Biochemist: The site on this bacterial YgjP-like metallopeptidase domain-containing protein is mostly helical, and it mixes greasy side chains with lysines and a glutamate. How does a minibinder cover the former without stranding the charges away from water?

The target is: MRKSKPKTKAALKTLINSWAQEIKVVPKQIRVQEMRNKWASCSTSGWISFSSDLLYKSRKFQDYVIIHELLHLKIPNHGKLFKSMMNAFCPNWERAEIIFNKNSPSNK

The starting binder is: NNLPVSPGEISFAKKQLREILKWLKANGIAEDDPIYSYPKRAYDELKEAERTGDLERARELVEKAKRAEKVKLAKREELERAQQ

The predicted pose of the binder on its target:
């Protein structure tokens, strides 16, 4: 049985790339860095950044944030199609969305 | 769910996924689009799970087929709105 080493930036970046391949999206660049007020962001140049604080969150929450941001490369709004694709890749995503919207990486 | 996936459920899901893929192609959805690739992967993996007797995986893929149907319906609604 494989053992996961999910607590490094490298491991998180591997997970992000794995999701990008599964979803069939091609981000220009993926960065994992410290971010205090956001779980993820996309720059005007098309780079996607993810908060390194994700390393301390559950795998389910990590998947939600990754899928949510990657899907925006193809689906720009949160309409019915976006929600259906979120449900397809991340079943039961609504609980993670509540956490995502209430909690940002704390400035505490 | 708790119950073993039945051959009938597998057969229905395969047919459902084929019909989804046919509809997507007829409506111009590219094969590299996530809307297409999701049901395509589910279909290919369901055939493999069936062939190898991996019933737990087959159950998961039957559920993915149901989600793919919801995606298709959402895309259909989007296309219908664009025609107005």
């Amino acid at each position: 049985m494989r053992k996961s080493k999910p607590k490094t930036k490298a491991a998180l970046k591997t997970l992000i790339n794995s999701w990008a391949q599964e979803i069939k999206v091609v981000p220009k660049q993926i960065r994992v860095q410290e971010m205090r007020n956001k779980w993820a962001s996309c720059s005007t140049s098309g780079w996607i950044s993810f908060s390194s604080d994700l390393l301390y969150k559950s795998r389910k929450f990590q998947d939600y944030v990754i899928i949510h941001e990657l899907l925006h490369l193809k689906i720009p709004n949160h309409g019915k199609l976006f929600k259906s694709m979120m449900n397809a890749f991340c079943p039961n995503w609504e609980r993670a969305e509540i956490i995502f919207n209430k909690n940002s990486p704390s400035n505490k | 769910n708790n119950l073993p996936v039945s051959p009938g459920e597998i057969s229905f899901a395969k047919k459902q996924l084929r019909e989804i893929l046919k509809w997507l192609k007829a409506n111009g959805i590219a094969e590299d689009d996530p809307i297409y690739s999701y049901p395509k992967r589910a279909y290919d993996e369901l055939k493999e799970a069936e062939r190898t007797g991996d019933l737990e995986r087959a159950r998961e893929l039957v559920e993915k087929a149901k989600r793919a149907e919801k995606v298709k319906l959402a895309k259909r609604e989007e296309l219908e709105r664009a025609q107005q």

Structural biologist: The binder's second helix meets target Glu22 to Lys24 and reaches Met85 and Phe89, while its third runs along target Lys80 to Ala88. All structures and rankings here are predictions, untested by experiment. Each variant is built on, and compared with, the best design so far, the incumbent.

Biochemist: What comes of changing binder arginine 41 to tyrosine and glutamate 77 to lysine?

Structural biologist: Arg41, in the second helix, forms a salt bridge with target Glu22, and Glu77, in the third, forms one with target Lys80. The variant ranks far worse, with no reliable placement on the target. Removing both charge pairs and setting lysine against lysine is the likely cause.

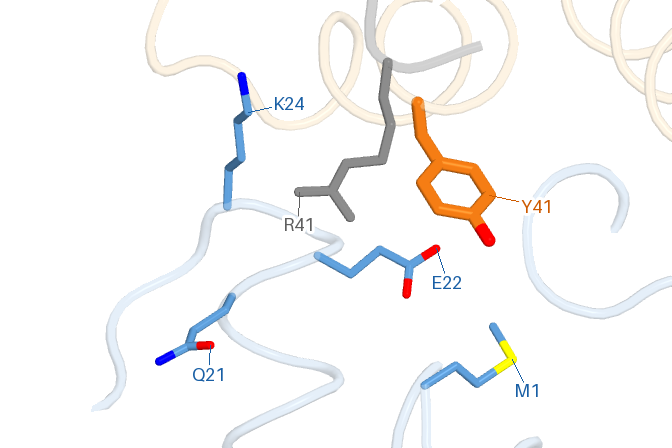
Arginine 41 to tyrosine near target Glu22 and Lys24, with the old side chain gray, the new orange and target residues blue. Dashes in these pictures mark polar contacts in a single prediction; the description keeps to bonds found in a majority of the models.

Biochemist: And proline 34 to isoleucine, valine 71 to isoleucine and leucine 73 to aspartate?

Structural biologist: Pro34, in the second helix, touches target Ile23 and Lys74. In the third, Val71 meets target Ser84 and Met85, while Leu73 has no steady partner. This ranks better and becomes the incumbent. Ile34 reaches target Lys24, Lys74, Ile75 and Met85, Ile71 keeps valine's partners, and Asp73 stays off the interface. Binder Arg41 gains a hydrogen bond to the target's Glu22 backbone. Fuller hydrophobic packing probably helps, though no change is isolated.

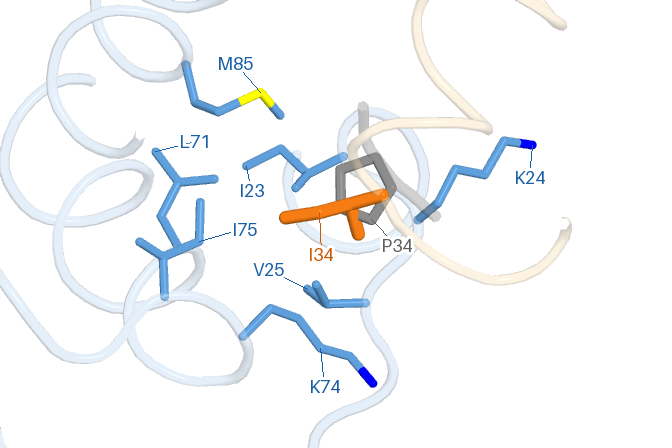
Proline 34 to isoleucine among target Ile23, Lys24, Lys74, Ile75 and Met85.

Biochemist: What about arginine 41 to tyrosine with arginine 67 to lysine?

Structural biologist: Arg41 holds target Glu22 by side chain and backbone; Arg67, in the third helix, rests on target Ala88. The pair ranks far worse, and no convincing complex emerges. Tyr41 recurs here, casting suspicion on the loss of arginine's grip.

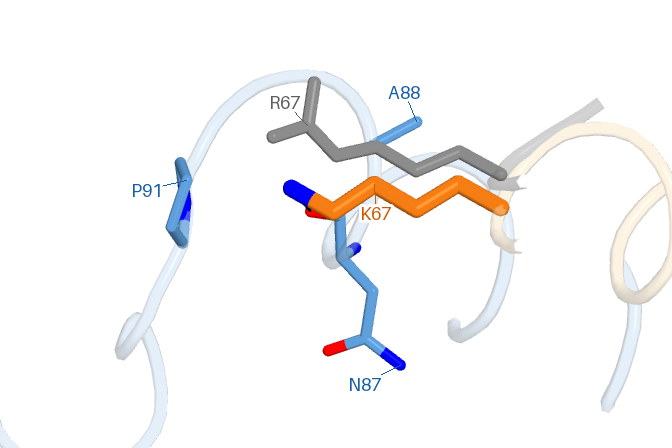
Arginine 67 to lysine beside target Asn87, Ala88 and Pro91.

Biochemist: Serine 37 to alanine and lysine 75 to leucine?

Structural biologist: Ser37, in the second helix, lies against target Lys24, and Lys75, in the third, grazes target Leu81. The result ranks better, so both changes are kept. Ala37 retains serine's contact, Leu75 settles against target Leu81, and binder Ile34 gains target Phe89. Leucine plausibly suits its greasy neighbour, while alanine may steady the helix.

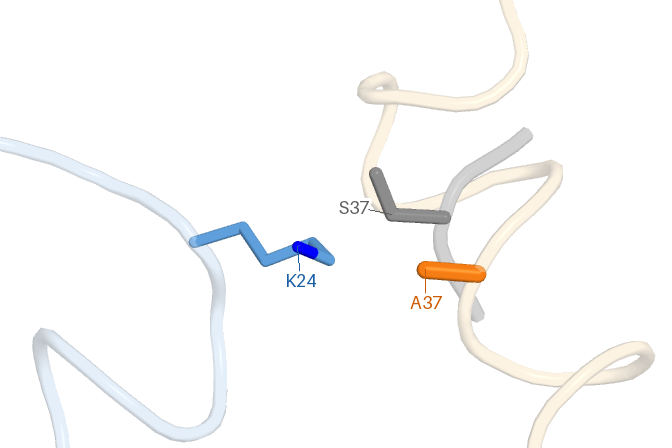
Serine 37 to alanine beside target Lys24.

Biochemist: How do glutamate 9 to glutamine, tyrosine 38 to phenylalanine and lysine 70 to glutamate fare?

Structural biologist: Glu9, in the first helix, has no lasting target contact, and Lys70, in the third, brushes target Ser84. Tyr38, in the second, covers target Ala88 and Phe89 and hydrogen-bonds to the Ala88 backbone. Together they rank far worse, leaving the placement uncertain. The missing hydroxyl or the altered charges could be responsible.

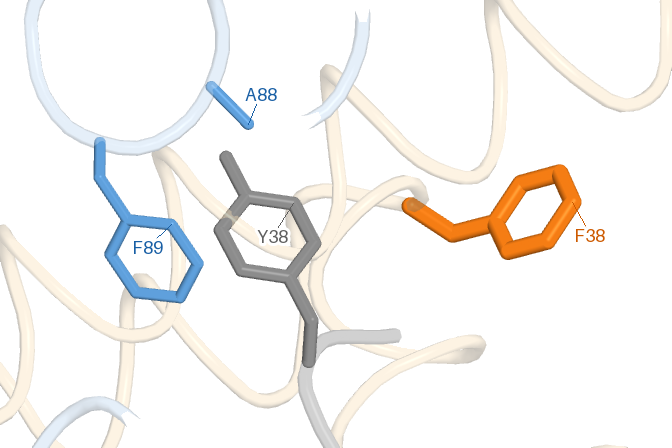
Tyrosine 38 to phenylalanine, overlaid on the earlier pose, with target Ala88 and Phe89.

Biochemist: Take isoleucine 34 to leucine, lysine 70 to alanine and glutamate 77 to arginine.

Structural biologist: Ile34 nestles among target Ile23, Lys24, Met85 and Phe89, Lys70 skims target Ser84, and Glu77 pairs with target Lys80. That ranks far worse and lacks a dependable pose. Arginine may repel Lys80, and leucine's different branching may fit poorly.

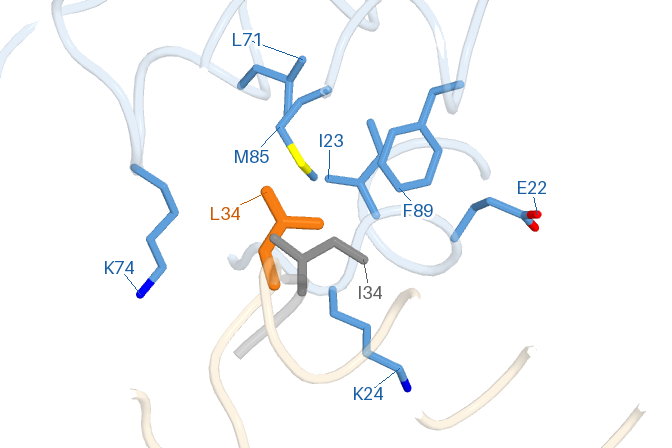
Isoleucine 34 to leucine among target Ile23, Lys24, Met85 and Phe89.

Biochemist: Aspartate 32 to leucine, with leucine 75 to valine?

Structural biologist: Asp32, in a loop, only just reaches target Lys24; Leu75 leans on target Leu81. The variant ranks far worse, without a credible docking. Valine may be too short, or a negative charge near Lys24 may matter.

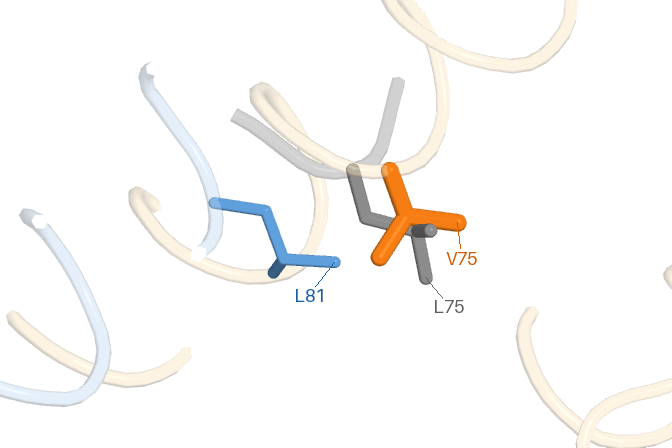
Leucine 75 to valine beside target Leu81.

Biochemist: What happens with alanine 37 to glycine and tyrosine 38 to tryptophan?

Structural biologist: Ala37 touches target Lys24, while Tyr38 lies on target Ala88 and Phe89. This design ranks far worse. Trp38 keeps those neighbours without the hydrogen bond, Gly37 hardly reaches Lys24, and binder Arg41 loses its bond to the target backbone. Flexible glycine beside a larger ring may unsettle the helix.

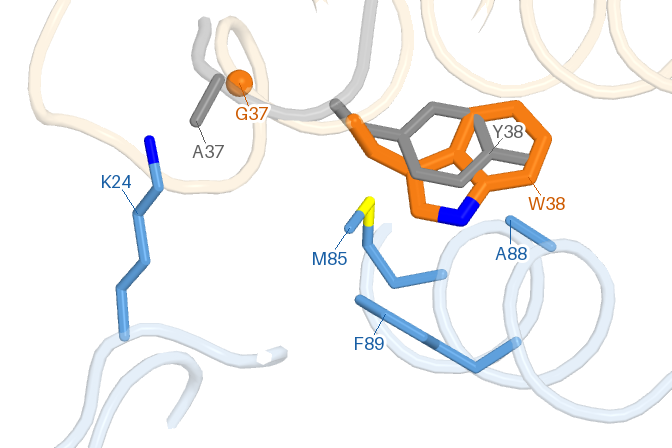
Tyrosine 38 to tryptophan and alanine 37 to glycine, with target Lys24, Ala88 and Phe89.

Biochemist: And arginine 67 to leucine, leucine 75 to alanine and glutamate 77 to leucine?

Structural biologist: The originals contact target Ala88, Leu81 and Lys80, respectively. Their replacements rank far worse, with no trustworthy arrangement. The third helix presumably gives up hydrophobic cover and a salt bridge at once.

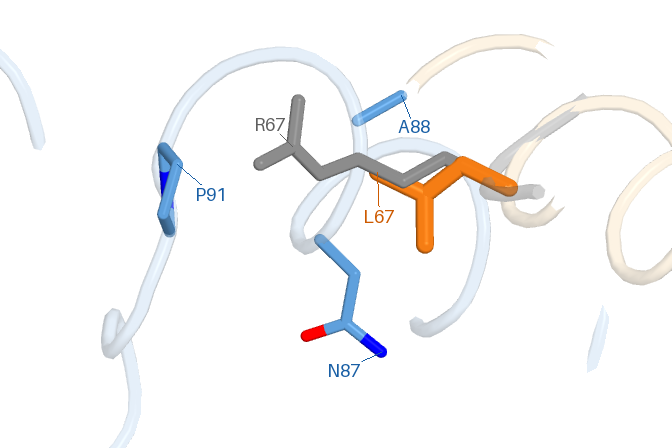
Arginine 67 to leucine near target Asn87, Ala88 and Pro91.

Biochemist: Isoleucine 34 to arginine plus alanine 74 to valine?

Structural biologist: Ile34 occupies the patch around target Met85 and Phe89; binder Ala74, in the third helix, sits against target Lys80 and Leu81. The combination ranks far worse, and its pose is unresolved. I suspect charge in a greasy patch, crowding by valine, or both.

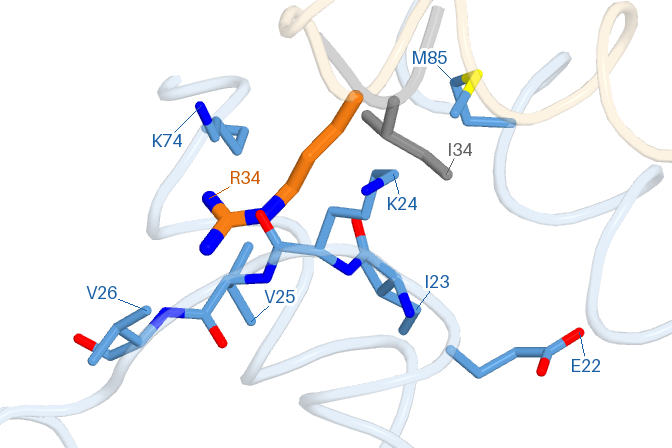
Isoleucine 34 to arginine, overlaid on the earlier pose, near target Ile23, Lys24, Lys74 and Met85.

Biochemist: What of aspartate 32 to glutamate and leucine 75 to serine?

Structural biologist: Asp32 grazes target Lys24, and Leu75 covers target Leu81. This ranks far worse, with no clear binding mode. Since the loop keeps its charge, trading leucine for small, polar serine seems the likelier cost.

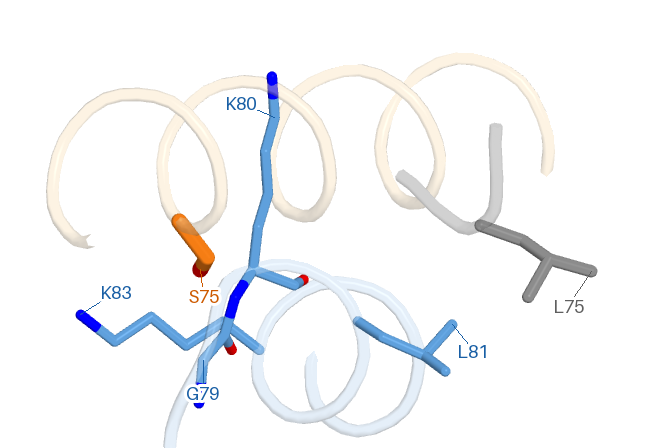
Leucine 75 to serine, overlaid on the earlier pose, near target Lys80 and Leu81.

Biochemist: Arginine 67 to glutamate and glutamate 78 to methionine?

Structural biologist: Arg67 rests on target Ala88, and Glu78, farther along the third helix, brushes target Asn77. The variant ranks far worse. Met78 picks up target Leu81, but Glu67 scarcely meets target Asn87 and Ala88. The added packing apparently cannot offset weaker contact or shifted charge.

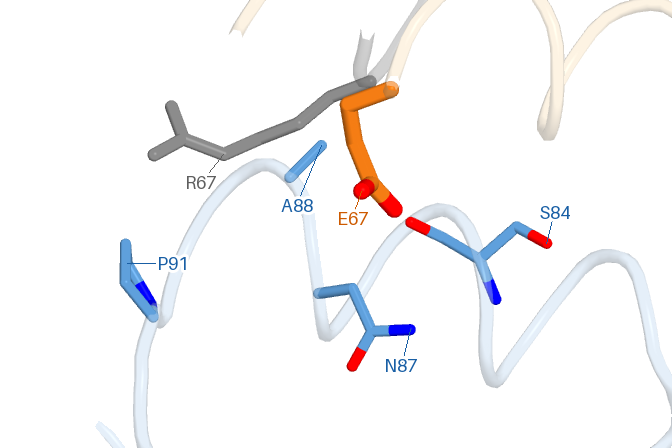
Arginine 67 to glutamate near target Ser84, Asn87 and Ala88.

Biochemist: How about leucine 75 to methionine and glutamate 77 to tyrosine?

Structural biologist: Leu75 contacts target Leu81, and Glu77 bridges to target Lys80. These changes rank worse. Both new residues keep those partners, but the salt bridge disappears and binder Ile34 loses target Phe89. Packing alone may not replace the charge pair.

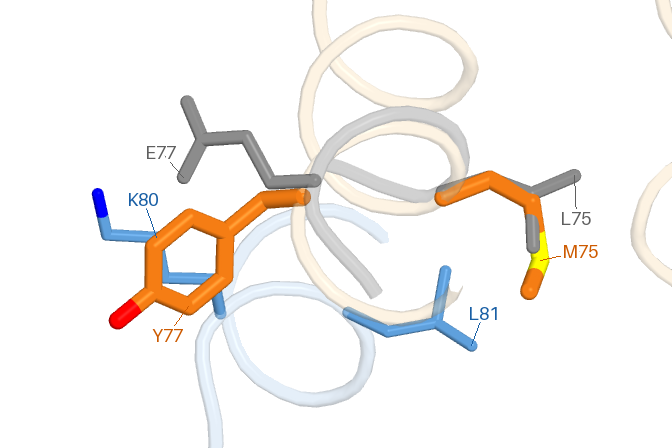
Glutamate 77 to tyrosine and leucine 75 to methionine, with target Lys80 and Leu81.

Biochemist: Consider aspartate 32 to arginine with isoleucine 34 to leucine.

Structural biologist: Asp32 skims target Lys24; Ile34 meets target Ile23, Lys24, Met85 and Phe89. This ranks far worse and cannot be placed reliably. Leu34 is again suspect, though arginine near Lys24 could also be unfavourable.

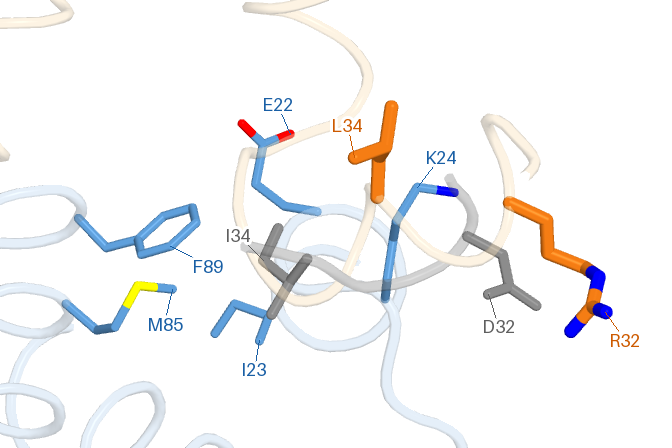
Isoleucine 34 to leucine and aspartate 32 to arginine, overlaid on the earlier pose, near target Lys24, Met85 and Phe89.

Biochemist: Isoleucine 34 to glutamate and lysine 70 to leucine?

Structural biologist: Ile34 fills that same largely hydrophobic patch, while Lys70 lightly touches target Ser84. The pair ranks far worse, yielding no settled complex. Stripping water from a carboxylate in that patch is probably costly.

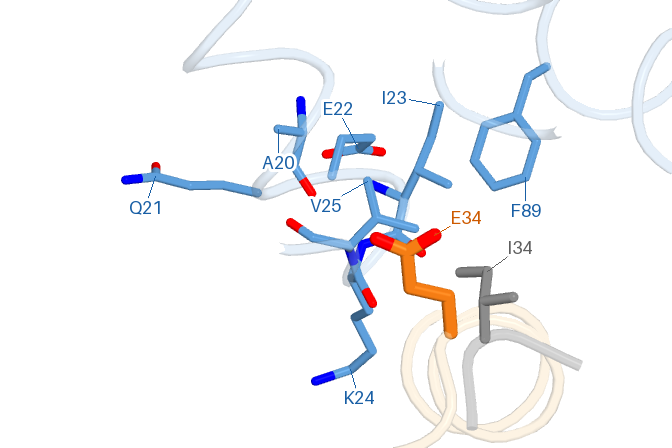
Isoleucine 34 to glutamate, overlaid on the earlier pose, near target Ile23, Lys24 and Phe89.

Biochemist: And glutamate 63 to lysine with arginine 67 to glutamine?

Structural biologist: Glu63, in the third helix, has no steady target partner, and Arg67 lies on target Ala88. The variant ranks better and takes over as incumbent. Gln67 hydrogen-bonds to the target's Ser84 backbone and touches its Asn87 and Ala88. The neutral amide probably fits well, although Lys63, still out of contact, could contribute through charge.

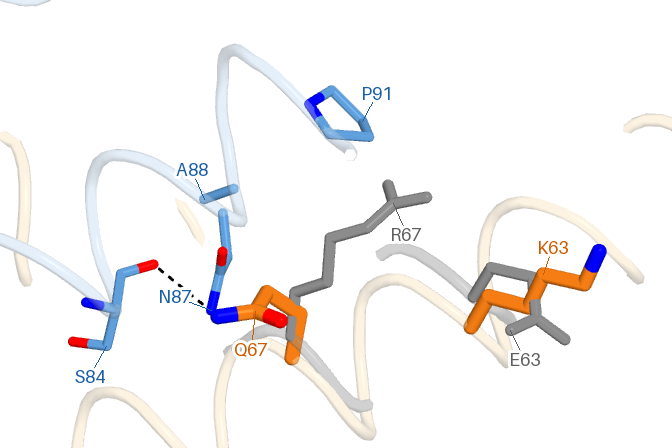
Arginine 67 to glutamine and glutamate 63 to lysine, with target Ser84, Asn87 and Ala88.

Biochemist: Aspartate 33 to glutamate and alanine 74 to valine?

Structural biologist: Loop residue Asp33 forms a salt bridge with target Lys74, and binder Ala74 abuts target Lys80 and Leu81. This ranks far worse, with the docking in doubt. Val74's second appearance suggests limited room, though a longer acid might also misalign the bridge.

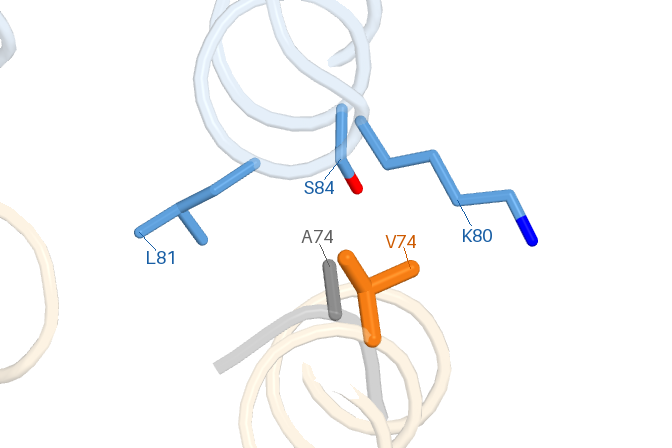
Alanine 74 to valine near target Lys80, Leu81 and Ser84.

Biochemist: What about lysine 70 to threonine and alanine 74 to glutamate?

Structural biologist: Lys70 grazes target Ser84; Ala74 faces target Lys80 and Leu81. The result ranks far worse. Those contacts persist, but binder Ile35 loses target Leu81, and Gln67 loses both its hydrogen bond and target Asn87. The bulkier glutamate may wedge the surfaces apart.

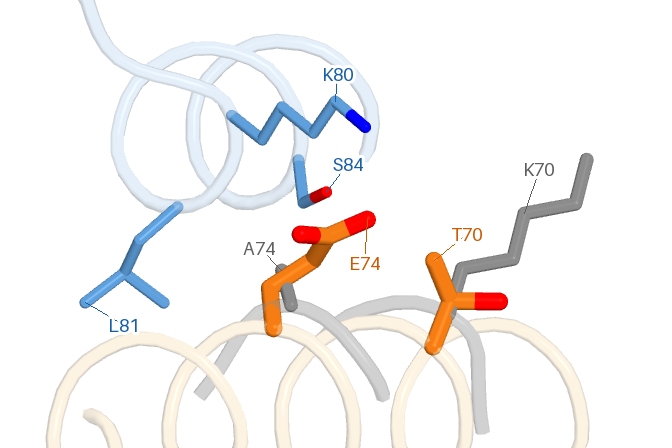
Alanine 74 to glutamate and lysine 70 to threonine, with target Lys80, Leu81 and Ser84.

Biochemist: And glutamine 67 to arginine with isoleucine 71 to valine?

Structural biologist: Gln67 bonds to the target's Ser84 backbone, and Ile71 lies on target Ser84 and Met85. Restoring the starting residues ranks worse. Arg67 touches target Ala88 and Pro91 without that bond, and Val71 keeps its partners. Binder Ile35 loses target Met85, while Tyr38 regains a bond to the target's Ala88 backbone that the incumbent lacks. Gln67, Ile71 or both therefore seem useful.

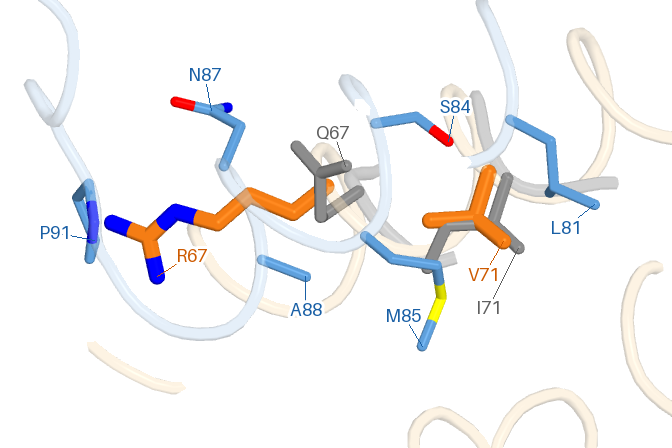
Isoleucine 71 to valine and glutamine 67 to arginine, with target Ser84, Met85, Ala88 and Pro91.

Biochemist: Which design leads overall?

Structural biologist: The incumbent carrying Ile34, Ala37, Lys63, Gln67, Ile71, Asp73 and Leu75 ranks far better than the start, with a confidently predicted interface.

Its sequence is: NNLPVSPGEISFAKKQLREILKWLKANGIAEDDIIYAYPKRAYDELKEAERTGDLERARELVKKAKQAEKIKDALREELERAQQ

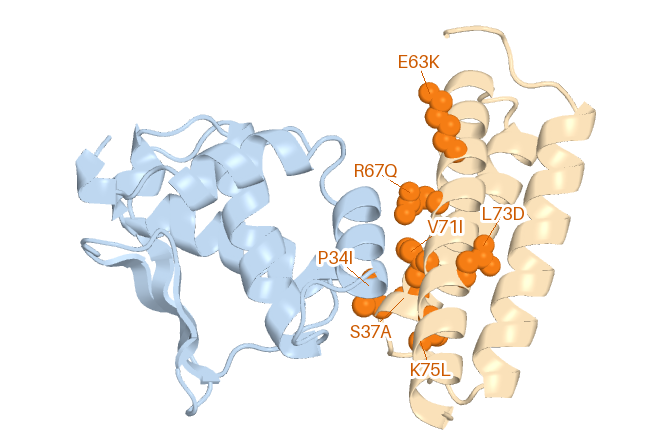
The final complex, with the target pale blue, the binder pale orange and side chains that differ from the start as orange spheres.

Biochemist: So what does this target want from a binder?

Structural biologist: The predictions favour a hydrophobic centre, with binder Ile34, Ile35, Ile71 and Leu75 covering target Ile23, Leu81, Met85 and Phe89. Beside it, they favour small alanines at binder positions 37 and 74, Tyr38 against target Ala88, and a neutral hydrogen-bond donor, Gln67, at the target's Ser84 backbone. Around the rim, binder Asp33, Arg41 and Glu77 complement target Lys74, Glu22 and Lys80.

They disfavour variants that remove those charge pairs or give the binder charge or different branching at 34, bulk at 74, or a short side chain at 75. Because the changes come in groups, each single-position preference remains an inference.